User: The target is RNA 2',3'-cyclic phosphodiesterase from Candidatus Naiadarchaeales, or possibly one domain of it: MRTFIAVELSEEQKNKLLELQQAIKKVGMQAKFVEKENIHITLKFLGEIEQKDLDIIKDSIEEAVQGIKSFQISIKGVGAFPSLARPRVIWADVEDGKDELIELANRIDEKVVLREFDKKPFSPHITVARLKTPKHIAALAEIERDYEEFEFGKITVSEVKIKESELTPKGPIYRDLIFFGLE

The starting design is a 66-residue minibinder: MSPEEKFFERFEEFENGGDIDEDLFYELEDILEKLEKEGNSELVNLFWWLLDEFADEFASRDYFNF

Predicted structure:
């Protein structure tokens, strides 16, 4: 099963992120937009794993989150991967609580090492759109400037989830597998 | 090697800890664009979603600094 470790967002944050998606659509960019129910923050991709590996990873994440207190994050600003000049993924950024998210992800990385890629520094983001062809790049730079100070809201991070990703021709279907409470 | 087999081989190279850069993404995109022109839309859509999943993974790591 394909799996990843994630933090959820509030309904209010997701609704504001849908407004950003409409702004991207309005300027004529052709994108696959993330469905509202699928909007999240990924802490770590686990890739294709077997049930026996999931049980081991569960124990490792329980250990990694032990003693971590709930913390607040804020979502603000817009960016793109690899860059605004060659955008593939358009995201919203994390501002407040970024260091706490990075610490959480680093503790998980210390307990769960699957690939050399996992050794790269973690940078949190919220994917809102994926571009197939980069048209209207100047319009994306304008959206980034317009949203530079835009607040998508705050949420208390009080749990971490392992989620399954089932890839279908119509898009991914996410299912919650395991929950880990923070203090 | 068929385009489908080449896509899967390059993708598995990433999953097995191979070196990853921006050129890999464009290589995979080029393969998928060719496959779309050949008309296998369901398989190609699955490959596009698979590539999108890895784009999210790259975005969550400070791999490409610009």
């Amino acid at each position: 099963m394909r799996t990843f470790i994630a933090v959820e967002l509030s309904e209010e944050q997701k609704n504001k992120l849908l407004e950003l998606q409409q702004a991207i659509k309005k300027v004529g960019m052709q994108a696959k937009f993330v469905e509202k129910e699928n909007i999240h923050i990924t802490l770590k991709f686990l890739g294709e794993i077997e049930q026996k590996d999931l049980d081991i990873i569960k124990d490792s994440i329980e250990e990694a989150v032990q003693g971590i207190k709930s913390f607040q994050i804020s979502i603000k600003g817009v960016g793109a991967f690899p860059s605004l000049a060659r955008p593939r993924v358009i995201w919203a950024d994390v501002e407040d609580g970024k260091d706490e998210l990075i610490e959480l992800a680093n503790r998980i990385d210390e307990k769960v090492v699957l690939r050399e890629f996992d050794k790269k520094p973690f940078s949190p983001h919220i994917t809102v759109a994926r571009l197939k062809t980069p048209k209207h790049i100047a319009a994306l730079a304008e959206i980034e400037r317009d949203y530079e100070e835009f607040e998508f809201g705050k949420i208390t991070v009080s749990e971490v989830k392992i989620k399954e990703s089932e890839l279908t021709p119509k898009g991914p279907i996410y299912r919650d597998l395991i929950f880990f409470g923070l203090e | 090697m068929s385009p489908e087999e080449k896509f899967f081989e390059r993708f598995e190279e990433f999953e097995n800890g191979g070196d990853i850069d921006e050129d890999l993404f464009y290589e995979l995109e080029d393969i998928l664009e060719k496959l779309e022109k050949e008309g296998n839309s369901e398989l190609v859509n699955l490959f596009w979603w698979l590539l999108d999943e890895f784009a999210d993974e790259f975005a969550s790591r400070d791999y490409f600094n610009f």

How does it sit?

Advisor: The binder's third helix makes most of the contacts, running from the target's L167 and P169, past R2 and R130, to F81, F117 and D109. The other two helices and the loops add contacts alongside. All structures and binding effects here come from computation, not experiment.

User: The first trial mutates the binder's third helix with W49Y. What happens?

Advisor: Predicted binding is essentially unchanged, so the parent, the best design so far, stays. Tyrosine covers the same target residues, K32 and K170 to P172. It lacks tryptophan's hydrogen bond to the P169 backbone, which therefore seems dispensable.

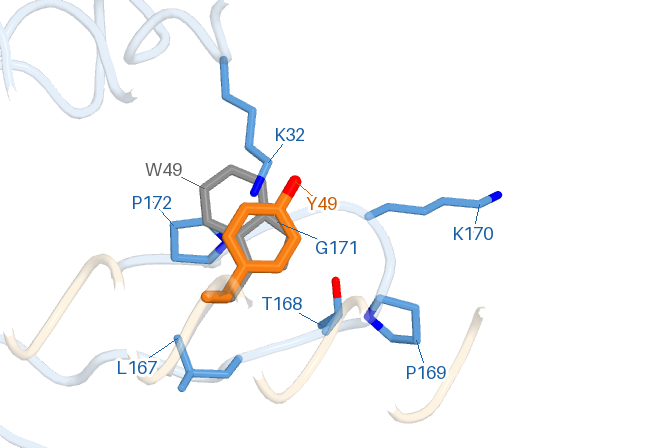
W49Y by target K32 and P169 to P172, with the old side chain gray, the new one orange and target residues blue. The close-ups each come from a single predicted structure, whose polar contacts are dashed; the text goes by what most predictions agree on, which may be fewer bonds.

User: What about E15D, E42D and F54V together?

Advisor: The modelled interaction gets stronger, and this becomes the parent. In the first helix, the shorter D15 keeps the salt bridge to target R2 and adds a backbone hydrogen bond to R115. In the third, D42 still meets target P169, while position 54 has no lasting contact either way. No mutation can be credited alone.

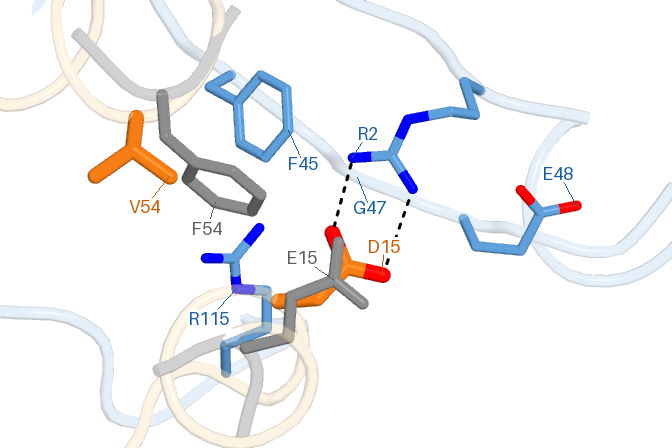
E15D and F54V near target R2, F45 and R115.

User: And R61E, at the end of the third helix?

Advisor: Predicted affinity decreases sharply, and the parent stays. R61 forms a salt bridge with target D109, despite the nearby positive K44. Glutamate would plausibly repel D109, but the mutant cannot be placed reliably, so its contacts are unknown.

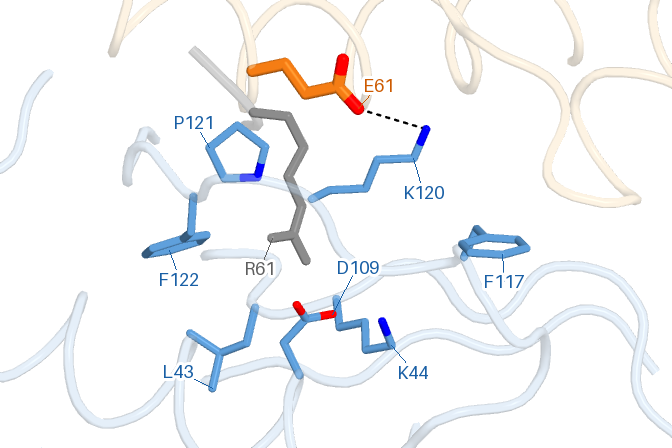
R61E with target K44, D109 and F117.

User: How do Y26E, R61S and F64M fare?

Advisor: Predicted binding is reduced, so they are dropped. In the parent, Y26 rests on target R86, R61 pairs with D109, and F64 lies against F81 and P82. Losing these could explain the result, though the new pose is too uncertain to tell.

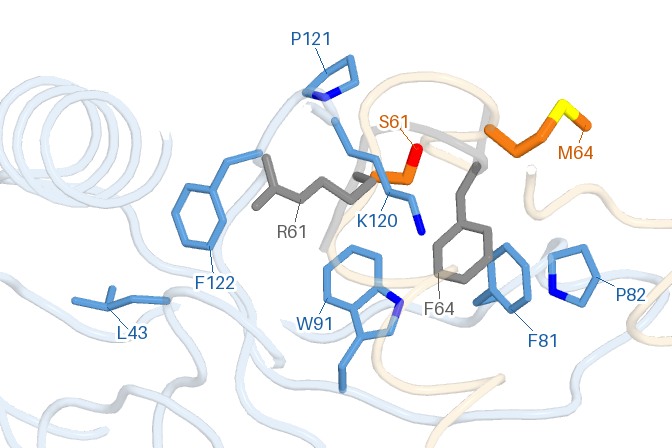
R61S and F64M near target F81, P82 and K120.

User: What does A59I do in the third helix?

Advisor: Predicted affinity increases, and I59 is carried forward. Alanine touches only target H125, whereas isoleucine also reaches F81, V89 and W91. The larger, branched side chain probably fills a hydrophobic hollow that alanine leaves open.

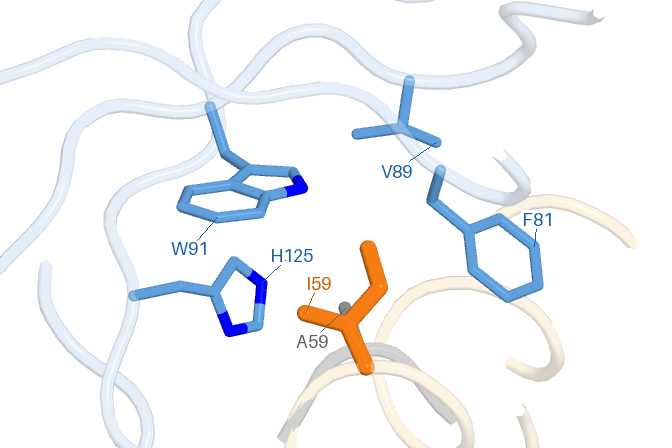
A59I among target F81, V89, W91 and H125.

User: And F14M, in the first helix?

Advisor: The modelled interaction gets weaker, so F14 stays. Its ring lies against target F45 and F117, while methionine makes no lasting contact. That aromatic patch appears to suit a rigid ring better than a flexible chain.

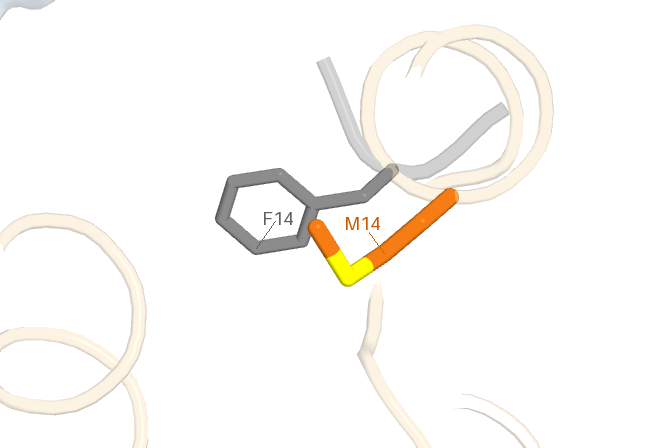
F14M, with the old binder overlaid on the new pose and no target residue near enough to draw.

User: What comes of D42N, D62S and Y63E?

Advisor: They lower predicted affinity and are not kept. N42 still meets target P169, and loop position 62 is marginal either way. Y63 rests on target F117 and K120, but glutamate only grazes P121. Lost aromatic packing is a likely cause, though it is not isolated.

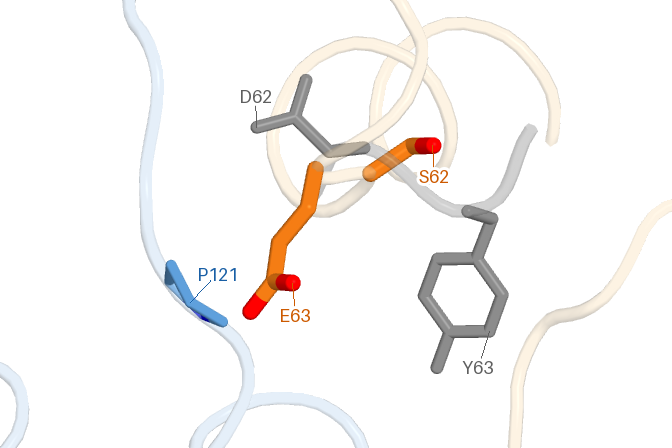
Y63E and D62S near target P121, with the old binder overlaid on the new pose.

User: How about E53Y, midway along the third helix?

Advisor: Predicted binding is reduced, and the parent stands. Tyrosine touches target R2 and F45 but cannot form glutamate's salt bridge with R2, suggesting that charge matters more than bulk here.

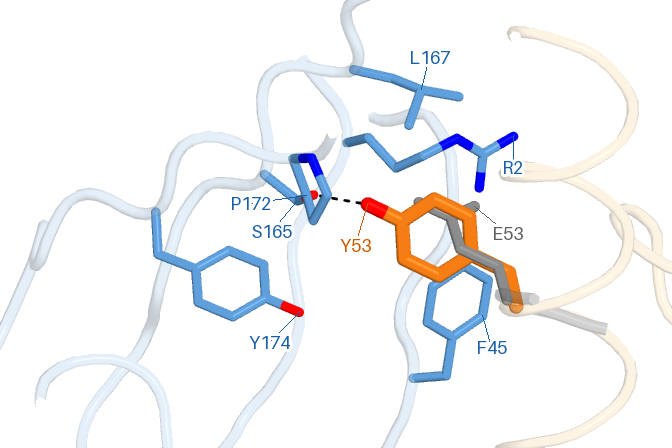
E53Y beside target R2, F45 and L167.

User: And I20M, A55F and F64M?

Advisor: The modelled interaction weakens, so all are discarded. Loop residue 20 loses target F117. F55 adds target V89 to its contact with F81, and M64 still touches F81. The lost F117 contact may outweigh the gain, but the effects cannot be separated.

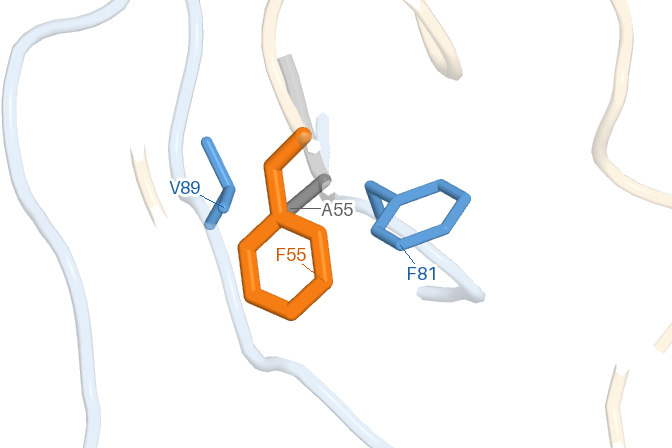
A55F against target F81 and V89.

User: What happens with F11G, Y26D and D42M?

Advisor: Predicted affinity falls steeply, leaving the parent in place. G11 loses the contact with target R2, and glycine may also destabilize the first helix. In the second helix, D26 trades ring contacts with target P82 and R86 for salt bridges to R86 and R88. M42 still meets target P169. The new charge pairs do not rescue this combination.

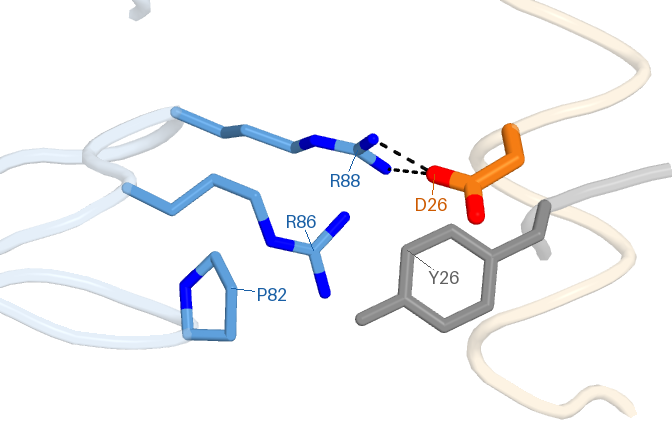
Y26D with target P82, R86 and R88.

User: What about S60T, late in the third helix?

Advisor: Predicted binding is about the same, so S60 stays. Both residues touch target F122 and hydrogen-bond to S123 backbone to backbone, a link that needs no particular side chain.

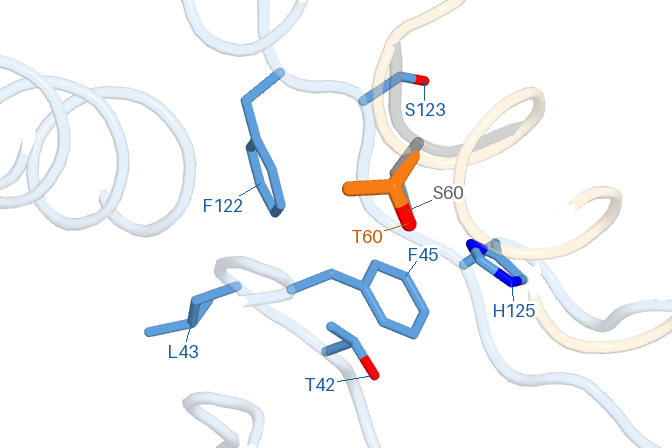
S60T near target F122, S123 and H125.

User: And W49T?

Advisor: The modelled interaction gets stronger, giving a new parent. Threonine gives up target K32, K170, G171 and the P169 hydrogen bond, keeps P172 and gains L167. Elsewhere, binder W48 reaches target R130, and binder D56 hydrogen-bonds to H125. Since tyrosine makes no difference here, removing the large ring may be what lets the helix settle better.

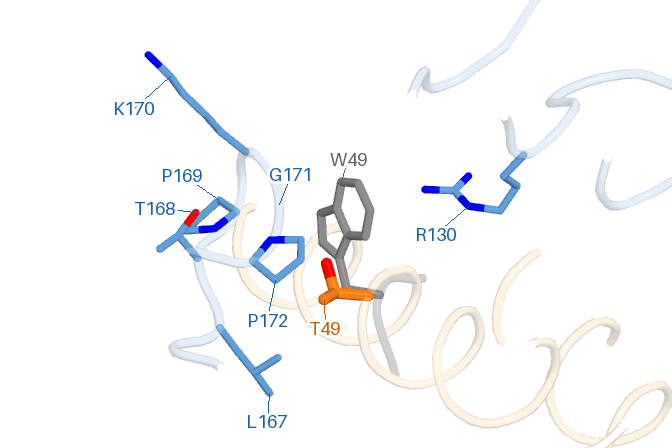
W49T beside target L167 to P172 and R130.

User: Does S60T behave differently on this parent?

Advisor: Again predicted affinity hardly moves, and serine stays. Threonine retains the contacts with target F122 and S123 but lacks the hydrogen bond that serine now makes to H125, apparently at little cost.

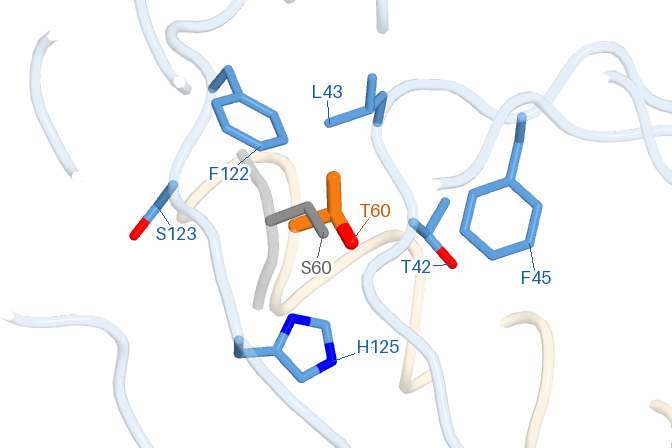
S60T with target F122, S123 and H125.

User: How do L50M, F64K and F66R fare?

Advisor: Predicted binding is improved, and all three enter the parent. M50 only brushes target L167, where leucine contacts both L167 and R2. In the tail, K64 leaves target F81 and P82 for W91, and R66, previously out of contact, skims P82. Binder D15 also gains a backbone bond to target E48. Lysine against an aromatic ring can be favorable, but these contacts single out no cause.

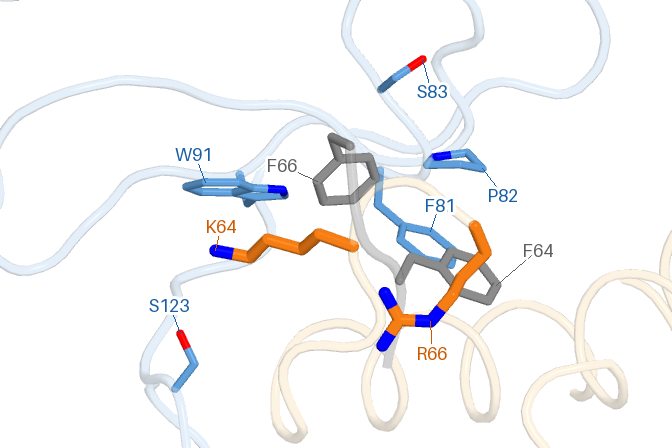
F64K and F66R near target F81, P82 and W91.

User: What does R10K do in the first helix?

Advisor: Predicted affinity decreases, so R10 stays. Neither side chain holds a contact with the target. Some contacts shift elsewhere, but they do not clearly explain the result.

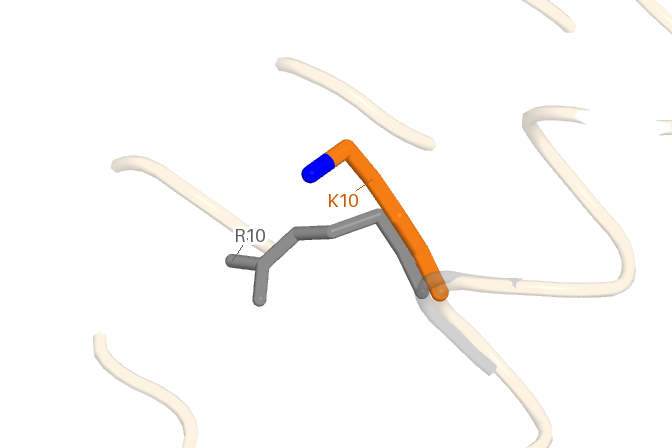
R10K, with no target residue close enough to show.

User: And R61N?

Advisor: The modelled interaction gets much weaker, and the parent is retained. Asparagine still touches target K120 but loses the D109 salt bridge, the F117 contact and the hydrogen bond to the K120 backbone. Together with the other substitutions here, this suggests a need for arginine's reach and positive charge.

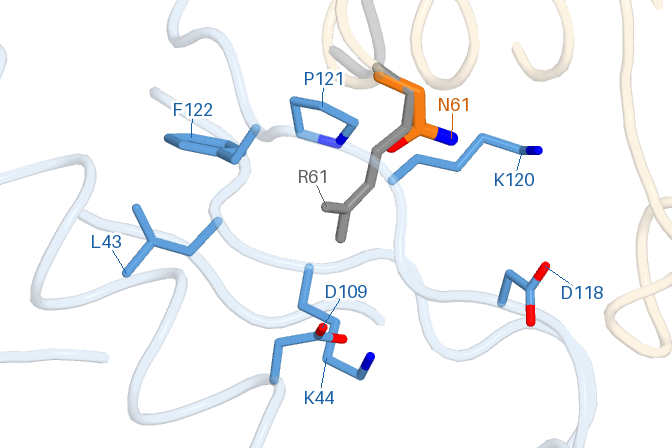
R61N with target K44, D109 and K120.

User: What about F25V, S60N and R61L?

Advisor: Predicted binding is greatly reduced, so none is kept. The parent's F25, in the second helix, lies against target F81 and R88, and S60 meets F122 and S123. Leucine cannot replace R61's salt bridge to target D109. That fits the earlier pattern, but with several mutations and no dependable pose, the cause is uncertain.

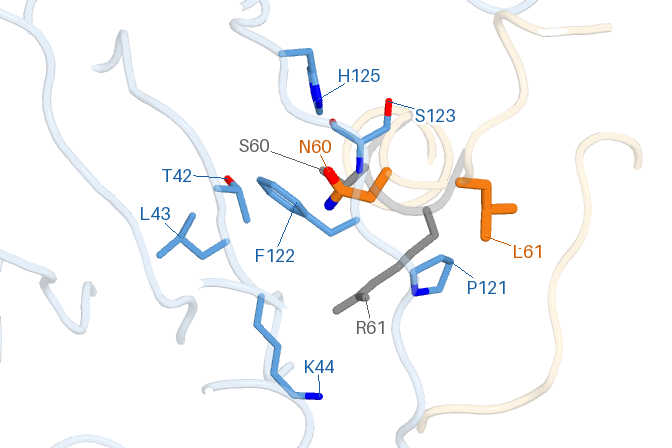
R61L and S60N near target K44, F122 and S123.

User: And D15E, F25L and Y63L?

Advisor: Predicted affinity drops sharply, and the parent stays. The binder shifts on the target. E15 keeps its salt bridge to target R2 but loses the E48 backbone bond. L25 loses target R88 and scarcely reaches F81, while L63 moves from F117 and K120 to W91, S123 and H125. The two lost rings may help hold the pose, though neither is tested alone.

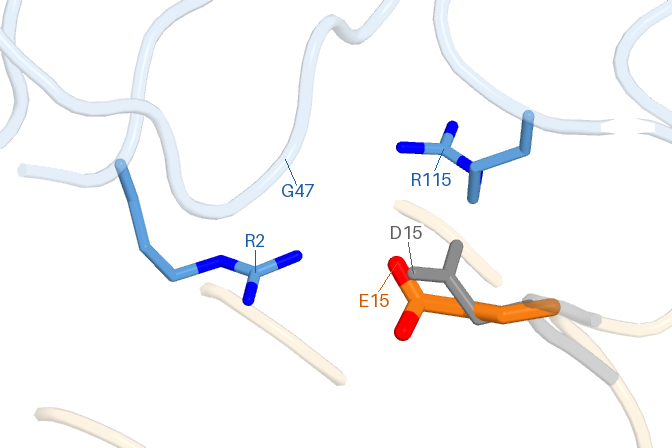
D15E near target R2, G47 and R115, with the old binder overlaid on the new pose.

User: Which design is best overall?

Advisor: It carries E15D, E42D, W49T, L50M, F54V, A59I, F64K and F66R. Its predicted binding is far stronger than the starting design's, and its interface is modelled with confidence.

Its sequence is: MSPEEKFFERFEEFDNGGDIDEDLFYELEDILEKLEKEGNSDLVNLFWTMLDEVADEFISRDYKNR

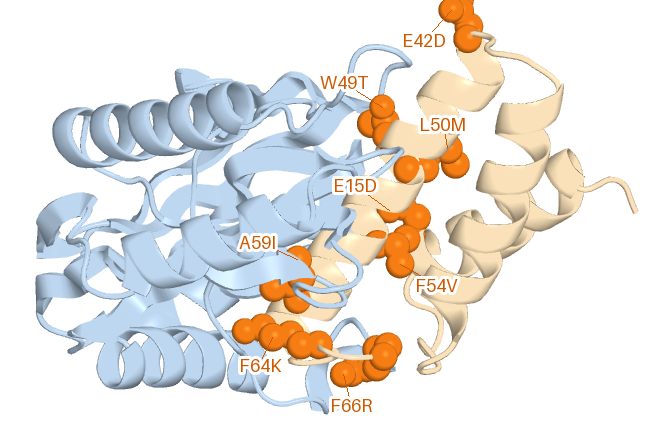
The final complex, with the target pale blue, the binder pale orange and side chains that differ from the start as orange spheres.

User: So what does this target want from a binder?

Advisor: The predictions favor a helix that combines charge pairing with well-fitted hydrophobic contacts. Single mutations support arginine at binder position 61 for target D109, glutamate at 53 for R2, an aromatic ring at 14 for F45 and F117, and isoleucine at 59 for F81, V89, W91 and H125. Position 49, beside target L167, does better with a small threonine than a large ring, and 60 accepts serine or threonine.

Combined mutations give weaker support for rings at binder positions 11, 25, 26 and 63, isoleucine at 20, aspartate at 15 and a basic tail. Binder E29, D52 and D56 pair with the target's basic R86, R88, K32 and R130, but are never mutated.

The predictions argue most strongly against replacing binder R61. They also disfavor neutralizing E53, removing the F14 ring, and swapping R10 for lysine, even though R10 has no lasting target contact.